Student: The target is an ATP-dependent RNA helicase from Chromatiaceae: MQQLIDQLKADDLQRLDPPVLELRLGELIRLYTSHCTSELADSVARHLEALYLHPEVSSNTAQQCALRRFAAHWRWLAARHRDGAPAATLRA

The starting binder is: GKASITIESEEALDFDGIPVAMASLRLGNGEEALVWFFGPSEEEAEERLRRAIRALKAAIPDVTQDDVAELILEAWREARAQ

A model of the two together, with the target as the first chain:
């Protein structure tokens, strides 16, 4: 788990094609439901940001808008985890 | 009225065959909140979204962004346990 998180942090997301970003997003979202951490939420946000900034995606305004809102929410989730109170109770 | 929640948009996204259903809400305090779920199928993701929105609408009077986040995270935890 931690090794996978470290690898995702180190990747140059701007060089990845949209299909690769989408594959990783699926994996990251599934991991987040099992390990609700700020690090996973940050990784989801960074991948969403790379996706909506990608030239092939940014030409589709509706898709870009939906992805931007989703990314902003994940940044909010990550900040909420770091703020501590509700995030600390996510582990049962 | 009081503490009402308005659905401003609903969106569906697909990440490599993983459907995500999400809705943008306007809360009674003027804040926006995003509710989203994914599932093994589009139908289940949408059903989870509808249940969460119904629960939020029933949680009167002052739903905040933090309340929405807690509801979503609790619902995800429950879905995972099943």
């Amino acid at each position: 788990m931690q090794q996978l998180i470290d690898q995702l942090k180190a990747d140059d997301l701007q060089r990845l094609d949209p299909p690769v970003l989408e594959l990783r997003l699926g994996e990251l979202i599934r991991l987040y439901t099992s390990h609700c951490t700020s690090e996973l939420a940050d990784s989801v946000a960074r991948h969403l940001e790379a996706l909506y900034l990608h030239p092939e995606v940014s030409s589709n305004t509706a898709q870009q808008c939906a992805l931007r809102r989703f990314a902003a929410h994940w940044r909010w989730l990550a900040a909420r985890h770091r703020d501590g109170a509700p995030a600390a109770t996510l582990r049962a | 009225g009081k503490a009402s929640i308005t659905i401003e948009s609903e969106e569906a996204l697909d990440f490599d065959g993983i459907p995500v259903a999400m809705a943008s809400l306007r809360l009674g305090n003027g804040e926006e909140a995003l509710v989203w779920f994914f599932g093994p199928s589009e139908e289940e993701a949408e059903e989870r979204l509808r249940r969460a929105i119904r629960a939020l609408k029933a949680a009167i009077p002052d739903v905040t962004q933090d309340d929405v986040a807690e509801l979503i995270l609790e619902a995800w935890r429950e879905a995972r346990a099943q």

Tutor: Every structure and outcome here is a computed prediction, with nothing measured at the bench.

Student: What comes of mutating binder serine 24 to glutamine and aspartate 66 to glutamine?

Tutor: Predicted affinity is lower than for the starting design, which stays the incumbent, our best so far. Strand 2 gains a longer polar side chain and helix 2 loses a negative charge. Neither design is placed reliably on the target, so contacts cannot explain the difference.

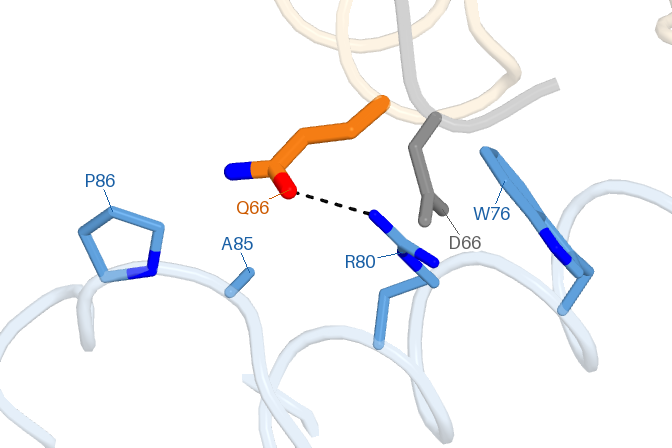
Binder aspartate 66 to glutamine, with the old side chain gray, the new one orange, and target residues including Trp76 and Arg80 blue. In every panel, a dashed line is a polar contact in that particular model; a bond that most other predictions lack is treated as absent in the text.

Student: What about serine 9 to alanine with leucine 34 to phenylalanine?

Tutor: The modelled interface deteriorates. The binder loses a hydroxyl on strand 1 and gains an aromatic ring on strand 3, and its placement remains uncertain.

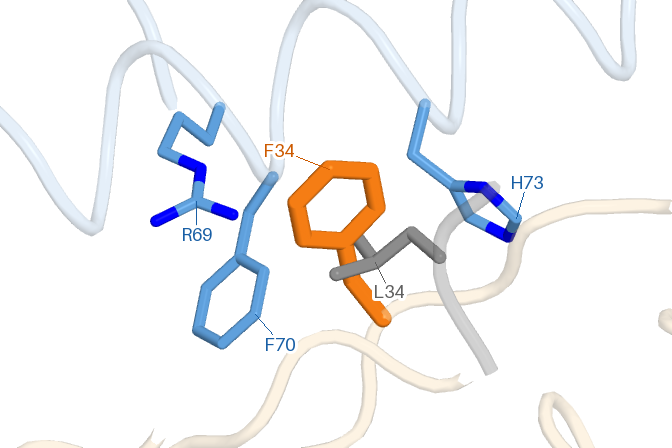
Binder leucine 34 to phenylalanine, with target Arg69, Phe70 and His73.

Student: And phenylalanine 15 to lysine?

Tutor: This mutant has lower predicted affinity. A flexible, charged side chain replaces a ring on binder strand 1. Losing hydrophobic surface may be the cost, though there is no trustworthy pose to confirm it.

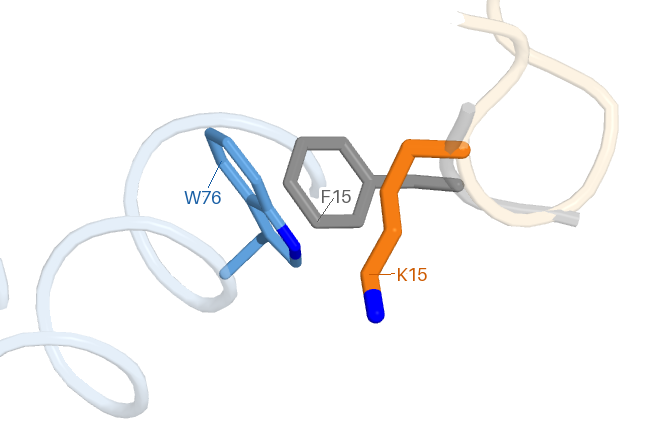
Binder phenylalanine 15 to lysine, with target Trp76 and the old binder laid onto the new pose.

Student: How do aspartate 16 to histidine and isoleucine 18 to tryptophan fare?

Tutor: Together they lower predicted affinity. They put rings into a binder loop and neighbouring strand 2, but where those rings would meet the target is unresolved.

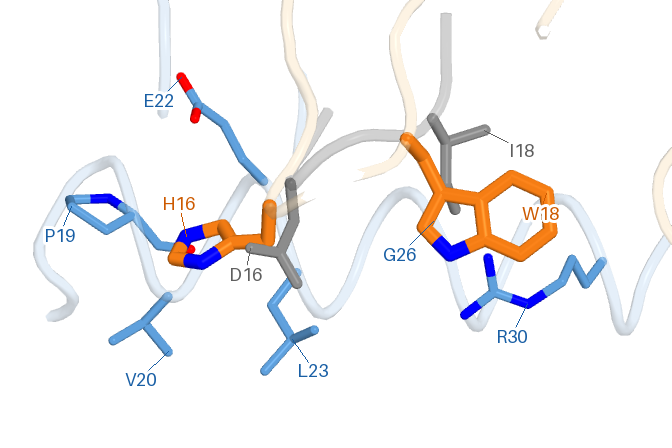
Binder aspartate 16 to histidine and isoleucine 18 to tryptophan, with target Glu22, Leu23, Gly26 and Arg30.

Student: Suppose we pair aspartate 16 to methionine with leucine 73 to glutamate?

Tutor: The modelled interface deteriorates. In effect, a negative charge moves from the binder's loop to helix 2, with no dependable contacts to interpret.

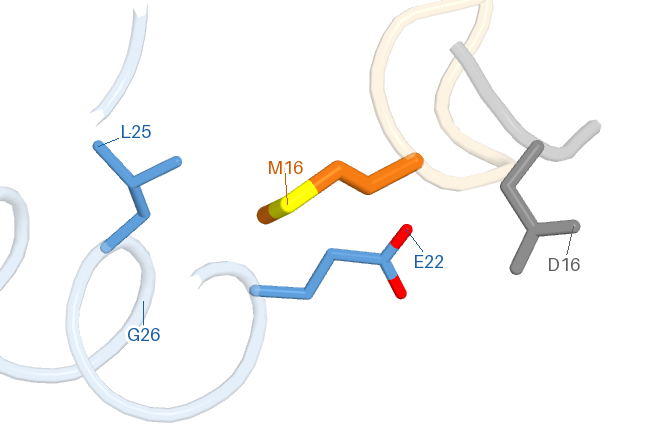
Binder aspartate 16 to methionine, with target Glu22, Leu25 and Gly26 and the old binder laid onto the new pose.

Student: What does glutamate 70 to serine do?

Tutor: Predicted affinity is about the same, so the incumbent stays. Shortening this side chain on binder helix 2 and removing its charge leaves the pose unsettled.

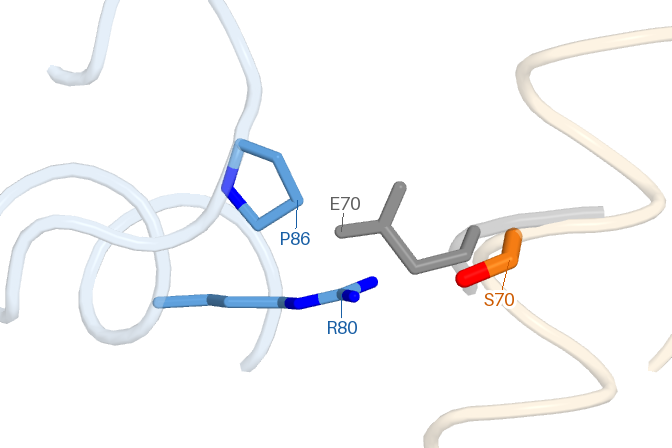
Binder glutamate 70 to serine, with target Arg80 and Pro86.

Student: And glutamate 70 to glutamine?

Tutor: Again, predicted affinity hardly moves. Glutamine keeps the length while dropping the charge, so both mutants suggest that this charge matters little in the starting binder.

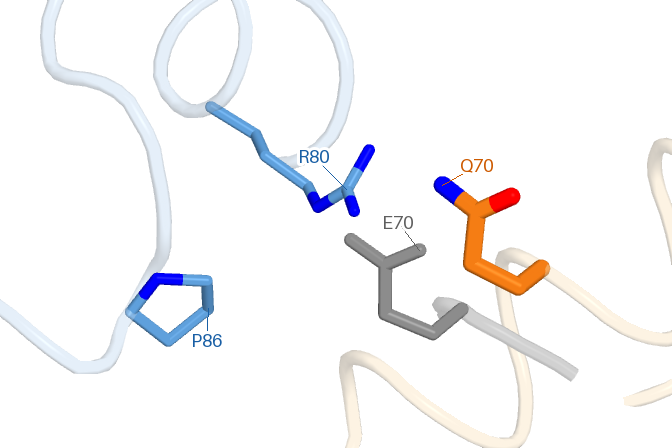
Binder glutamate 70 to glutamine, with target Arg80 and Pro86.

Student: What happens with serine 24 to tryptophan and leucine 34 to tyrosine?

Tutor: The modelled interface deteriorates. Large aromatics on binder strands 2 and 3 might crowd each other, but the placement is too doubtful to establish a cause.

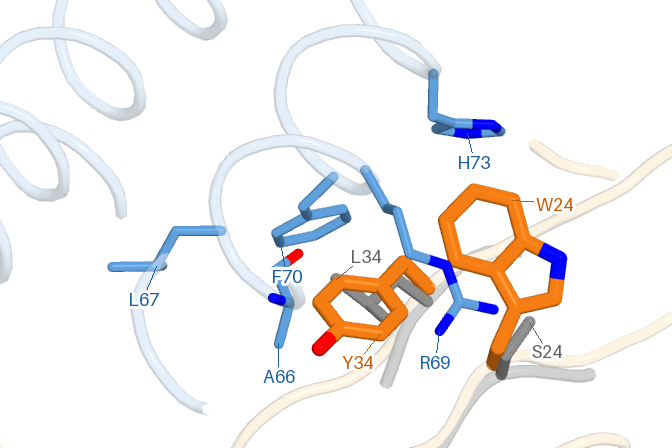
Binder leucine 34 to tyrosine and serine 24 to tryptophan, with target Ala66, Phe70 and His73 and the old binder laid onto the new pose.

Student: How about serine 24 to valine?

Tutor: The modelled interface is essentially unchanged, and the mutation is not kept. Valine's branched side chain generally suits a strand, yet the binder still has no definite position on the target.

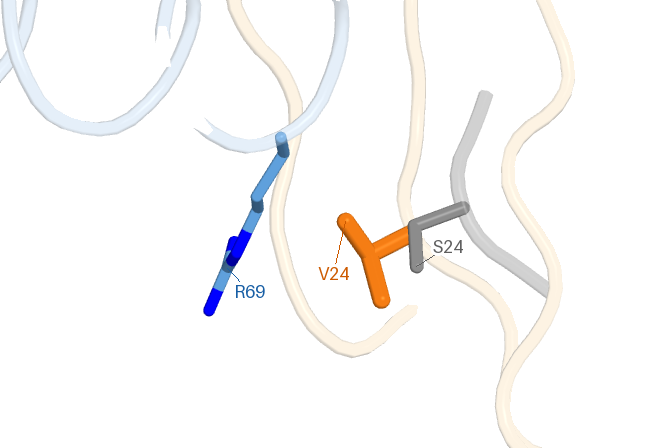
Binder serine 24 to valine, with target Arg69.

Student: What of aspartate 16 to leucine with tryptophan 36 to tyrosine?

Tutor: Predicted affinity comes out lower. The binder's loop becomes more hydrophobic and strand 3 gets a smaller aromatic; the two effects cannot be separated.

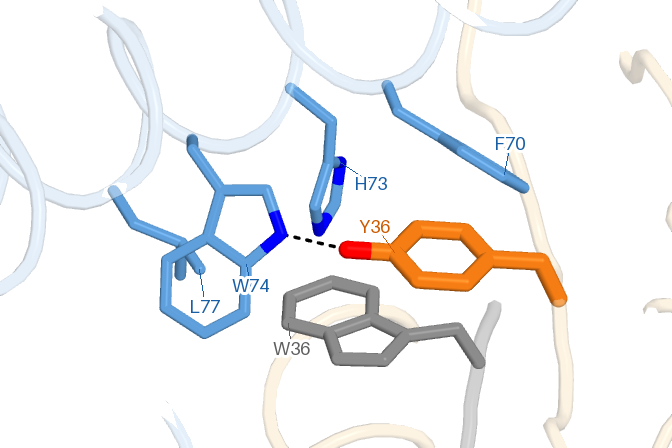
Binder tryptophan 36 to tyrosine, with target Phe70, His73 and Trp74.

Student: And methionine 22 to tryptophan with alanine 69 to valine?

Tutor: With this pair the modelled interface deteriorates. Both add bulk, on binder strand 2 and helix 2 respectively, but no credible pose shows whether bulk is the problem.

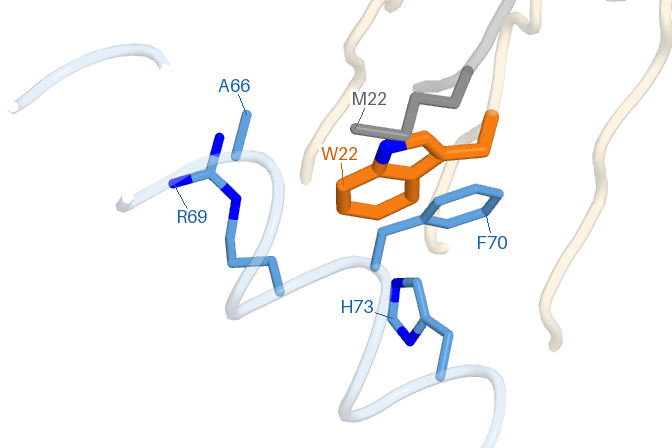
Binder methionine 22 to tryptophan, with target Ala66, Arg69, Phe70 and His73.

Student: What follows from leucine 34 to threonine and tryptophan 36 to glutamate?

Tutor: Lower predicted affinity. Binder strand 3 trades two hydrophobic side chains for a polar one and a charged one, which are generally harder to bury. The contacts remain unknown.

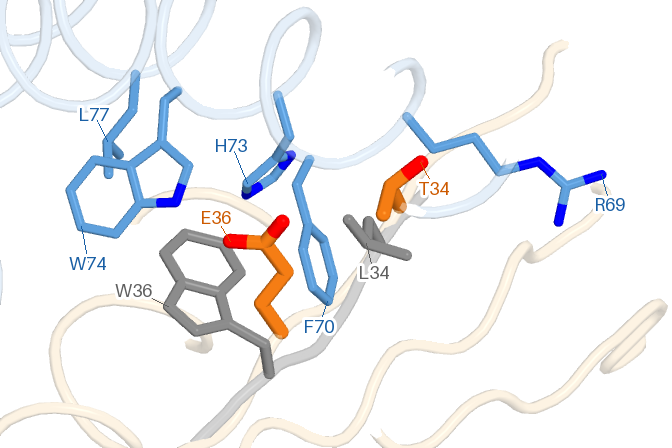
Binder tryptophan 36 to glutamate and leucine 34 to threonine, with target Phe70, His73 and Trp74.

Student: And leucine 34 to isoleucine with tryptophan 36 to phenylalanine?

Tutor: Predicted affinity is lower here too, leaving the starting design as the incumbent. Both binder positions stay hydrophobic, so size and shape may also matter, although no reliable pose backs that inference.

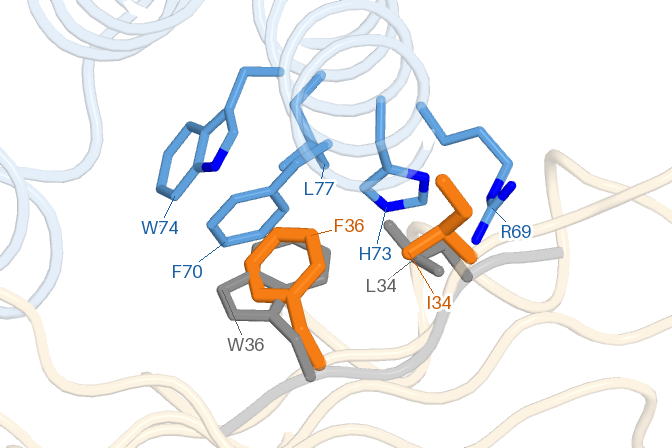
Binder tryptophan 36 to phenylalanine and leucine 34 to isoleucine, with target Phe70, His73 and Trp74.

Student: What does phenylalanine 38 to leucine do?

Tutor: The modelled interface improves greatly, and this mutant becomes the incumbent. The binder now takes a well-defined position, with Leu38 on strand 3 resting against Ile29 in a target helix. As the only mutation, it earns the credit. Leucine is still hydrophobic but smaller than the rigid ring, which plausibly lets the surrounding surfaces fit together.

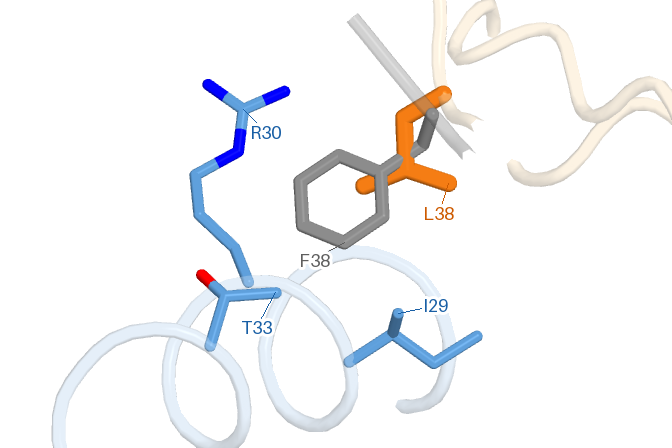
Binder phenylalanine 38 to leucine, with target Ile29, Arg30 and Thr33.

Student: On that incumbent, what about phenylalanine 15 to valine and glutamate 70 to glutamine?

Tutor: Predicted affinity is far lower, so neither is kept. In the incumbent, binder Phe15 nestles among target Glu22, Leu25, Ile29, Leu48, Leu67 and Phe70, while binder Glu70 forms a salt bridge with target Arg80. The mutant loses the defined pose altogether.

Valine is probably too small for that largely hydrophobic pocket, and glutamine lacks the charge for a salt bridge. The glutamine made little difference earlier, but that binder had no settled pose to lose, so we cannot blame valine alone.

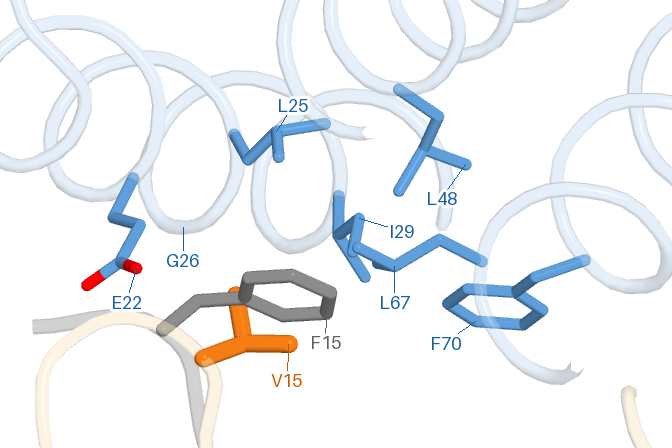
Binder phenylalanine 15 to valine, with target Leu25, Ile29, Leu48, Leu67 and Phe70.

Student: How do aspartate 16 to glycine and glutamine 65 to arginine fare?

Tutor: Predicted affinity is higher, and both join Leu38 in the incumbent. In the binder's loop, Asp16 lies against target Leu23, whereas Gly16 makes a backbone-to-backbone hydrogen bond with target Glu22. Glycine's flexibility may allow that approach, and it removes a negative charge near an acidic residue.

On binder helix 2, Arg65 leans on target Trp76 as Gln65 does, and its positive charge may suit the aromatic ring. Either mutation could supply the gain, which comes despite binder Leu13 losing contact with target Leu67.

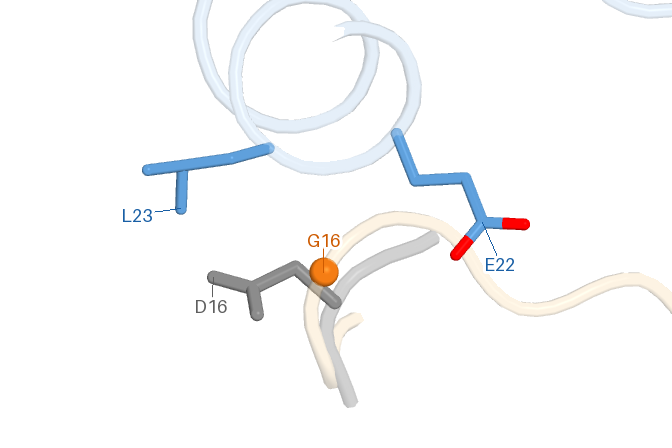
Binder aspartate 16 to glycine, with target Glu22 and Leu23.

Student: What happens with glycine 16 to leucine and leucine 34 to aspartate?

Tutor: The modelled interface deteriorates sharply, and the incumbent stands. There, binder Gly16 has its backbone hydrogen bond to target Glu22, and binder Leu34 sits against target Arg69, Phe70 and His73. The mutant can no longer be placed with confidence. Burying a carboxylate beside target Phe70 is probably costly, and leucine may restrict the loop, but their shares are unknown.

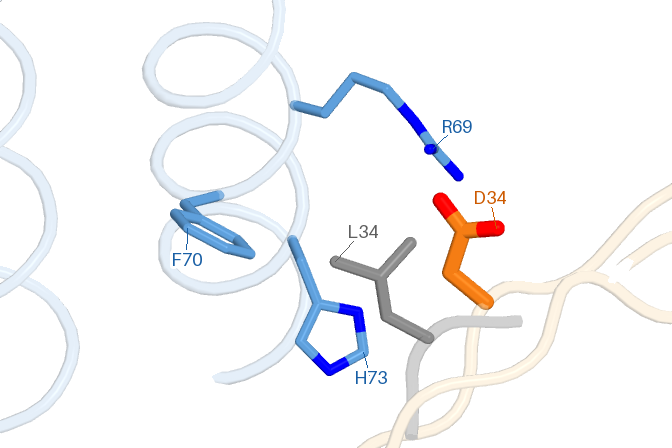
Binder leucine 34 to aspartate, with target Arg69, Phe70 and His73.

Student: And isoleucine 18 to threonine with leucine 73 to lysine?

Tutor: The modelled interface improves, making this the new incumbent. On binder strand 2, Thr18 keeps isoleucine's contact with target Gly26 and adds a hydrogen bond to target Arg30. On helix 2, Leu73 touches target Tyr32 and Cys36, while Lys73 retains only Cys36. The backbone bond from binder Gly16 to target Glu22 also disappears.

Offering the arginine a polar partner is a plausible reason for the gain, though no mutant isolates it.

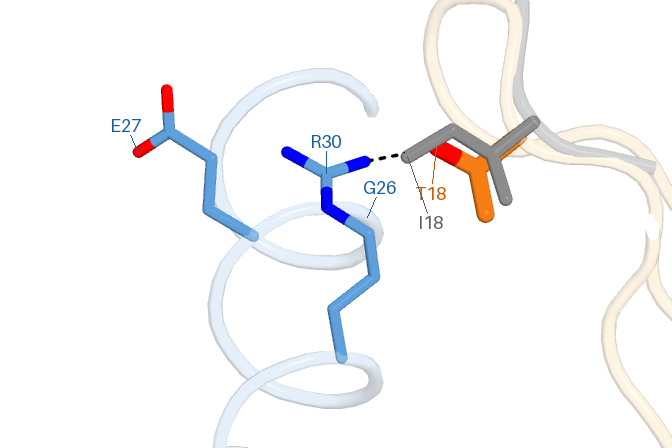
Binder isoleucine 18 to threonine, with target Gly26, Glu27 and Arg30.

Student: What about glycine 16 to aspartate and lysine 73 to leucine?

Tutor: Restoring these starting residues lowers predicted affinity, so the incumbent holds. Binder Gly16 only grazes target Glu22 and Leu23, whereas Asp16 presses against both, perhaps bringing like charges too close. Binder position 73 contacts target Cys36 with either side chain, and elsewhere binder Trp36 loses its contact with target Thr33. Either mutation could be responsible.

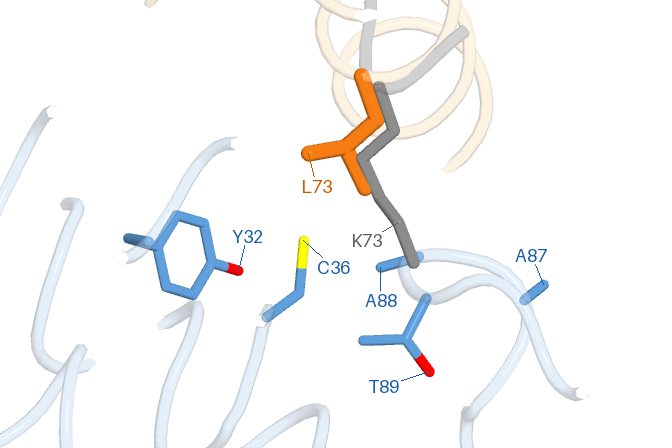
Binder lysine 73 to leucine, with target Tyr32, Cys36 and Ala87.

Student: Which design is best overall?

Tutor: The incumbent, which carries phenylalanine 38 to leucine, aspartate 16 to glycine, glutamine 65 to arginine, isoleucine 18 to threonine and leucine 73 to lysine. Its interface is confidently modelled, and its predicted affinity is far higher than at the start.

Its sequence is: GKASITIESEEALDFGGTPVAMASLRLGNGEEALVWFLGPSEEEAEERLRRAIRALKAAIPDVTRDDVAELIKEAWREARAQ

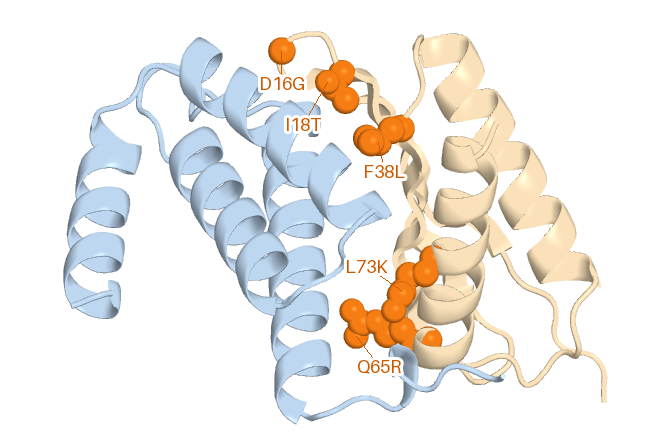
The whole final complex, with the target pale blue, the binder pale orange, and side chains that differ from the start as orange spheres.

Student: So what does this target want from a binder?

Tutor: The predictions favor a hydrophobic sheet face laid across the target's helices, around target Ile29 and Phe70. Two large binder aromatics make the broadest contacts: Phe15 occupies the leucine-rich pocket, and Trp36 lies among target Ile29, Tyr32, Thr33, Phe70, His73 and Trp74, with a hydrogen bond to His73. Binder Leu13, Val20, Met22 and Leu34 gather around target Phe70. At binder position 38, beside target Ile29 and Arg30, leucine is strongly favored over phenylalanine, the only gain traced to a single mutation.

Around that core, the favored binder has acidic Asp66 and Glu70 paired with target Arg80. It also has a small, flexible Gly16 near target Glu22, a hydrogen-bonding Thr18 at target Arg30, Arg65 against target Trp76 and Lys73 beside target Cys36, though support for these four comes from paired mutations.

The predictions argue against lysine at binder position 15 and a phenylalanine ring at 38. With less certainty about each mutation's share, they also discourage shrinking binder Phe15 or Trp36, putting charges at 34 or 36, and replacing Gly16 with a bulky or acidic residue.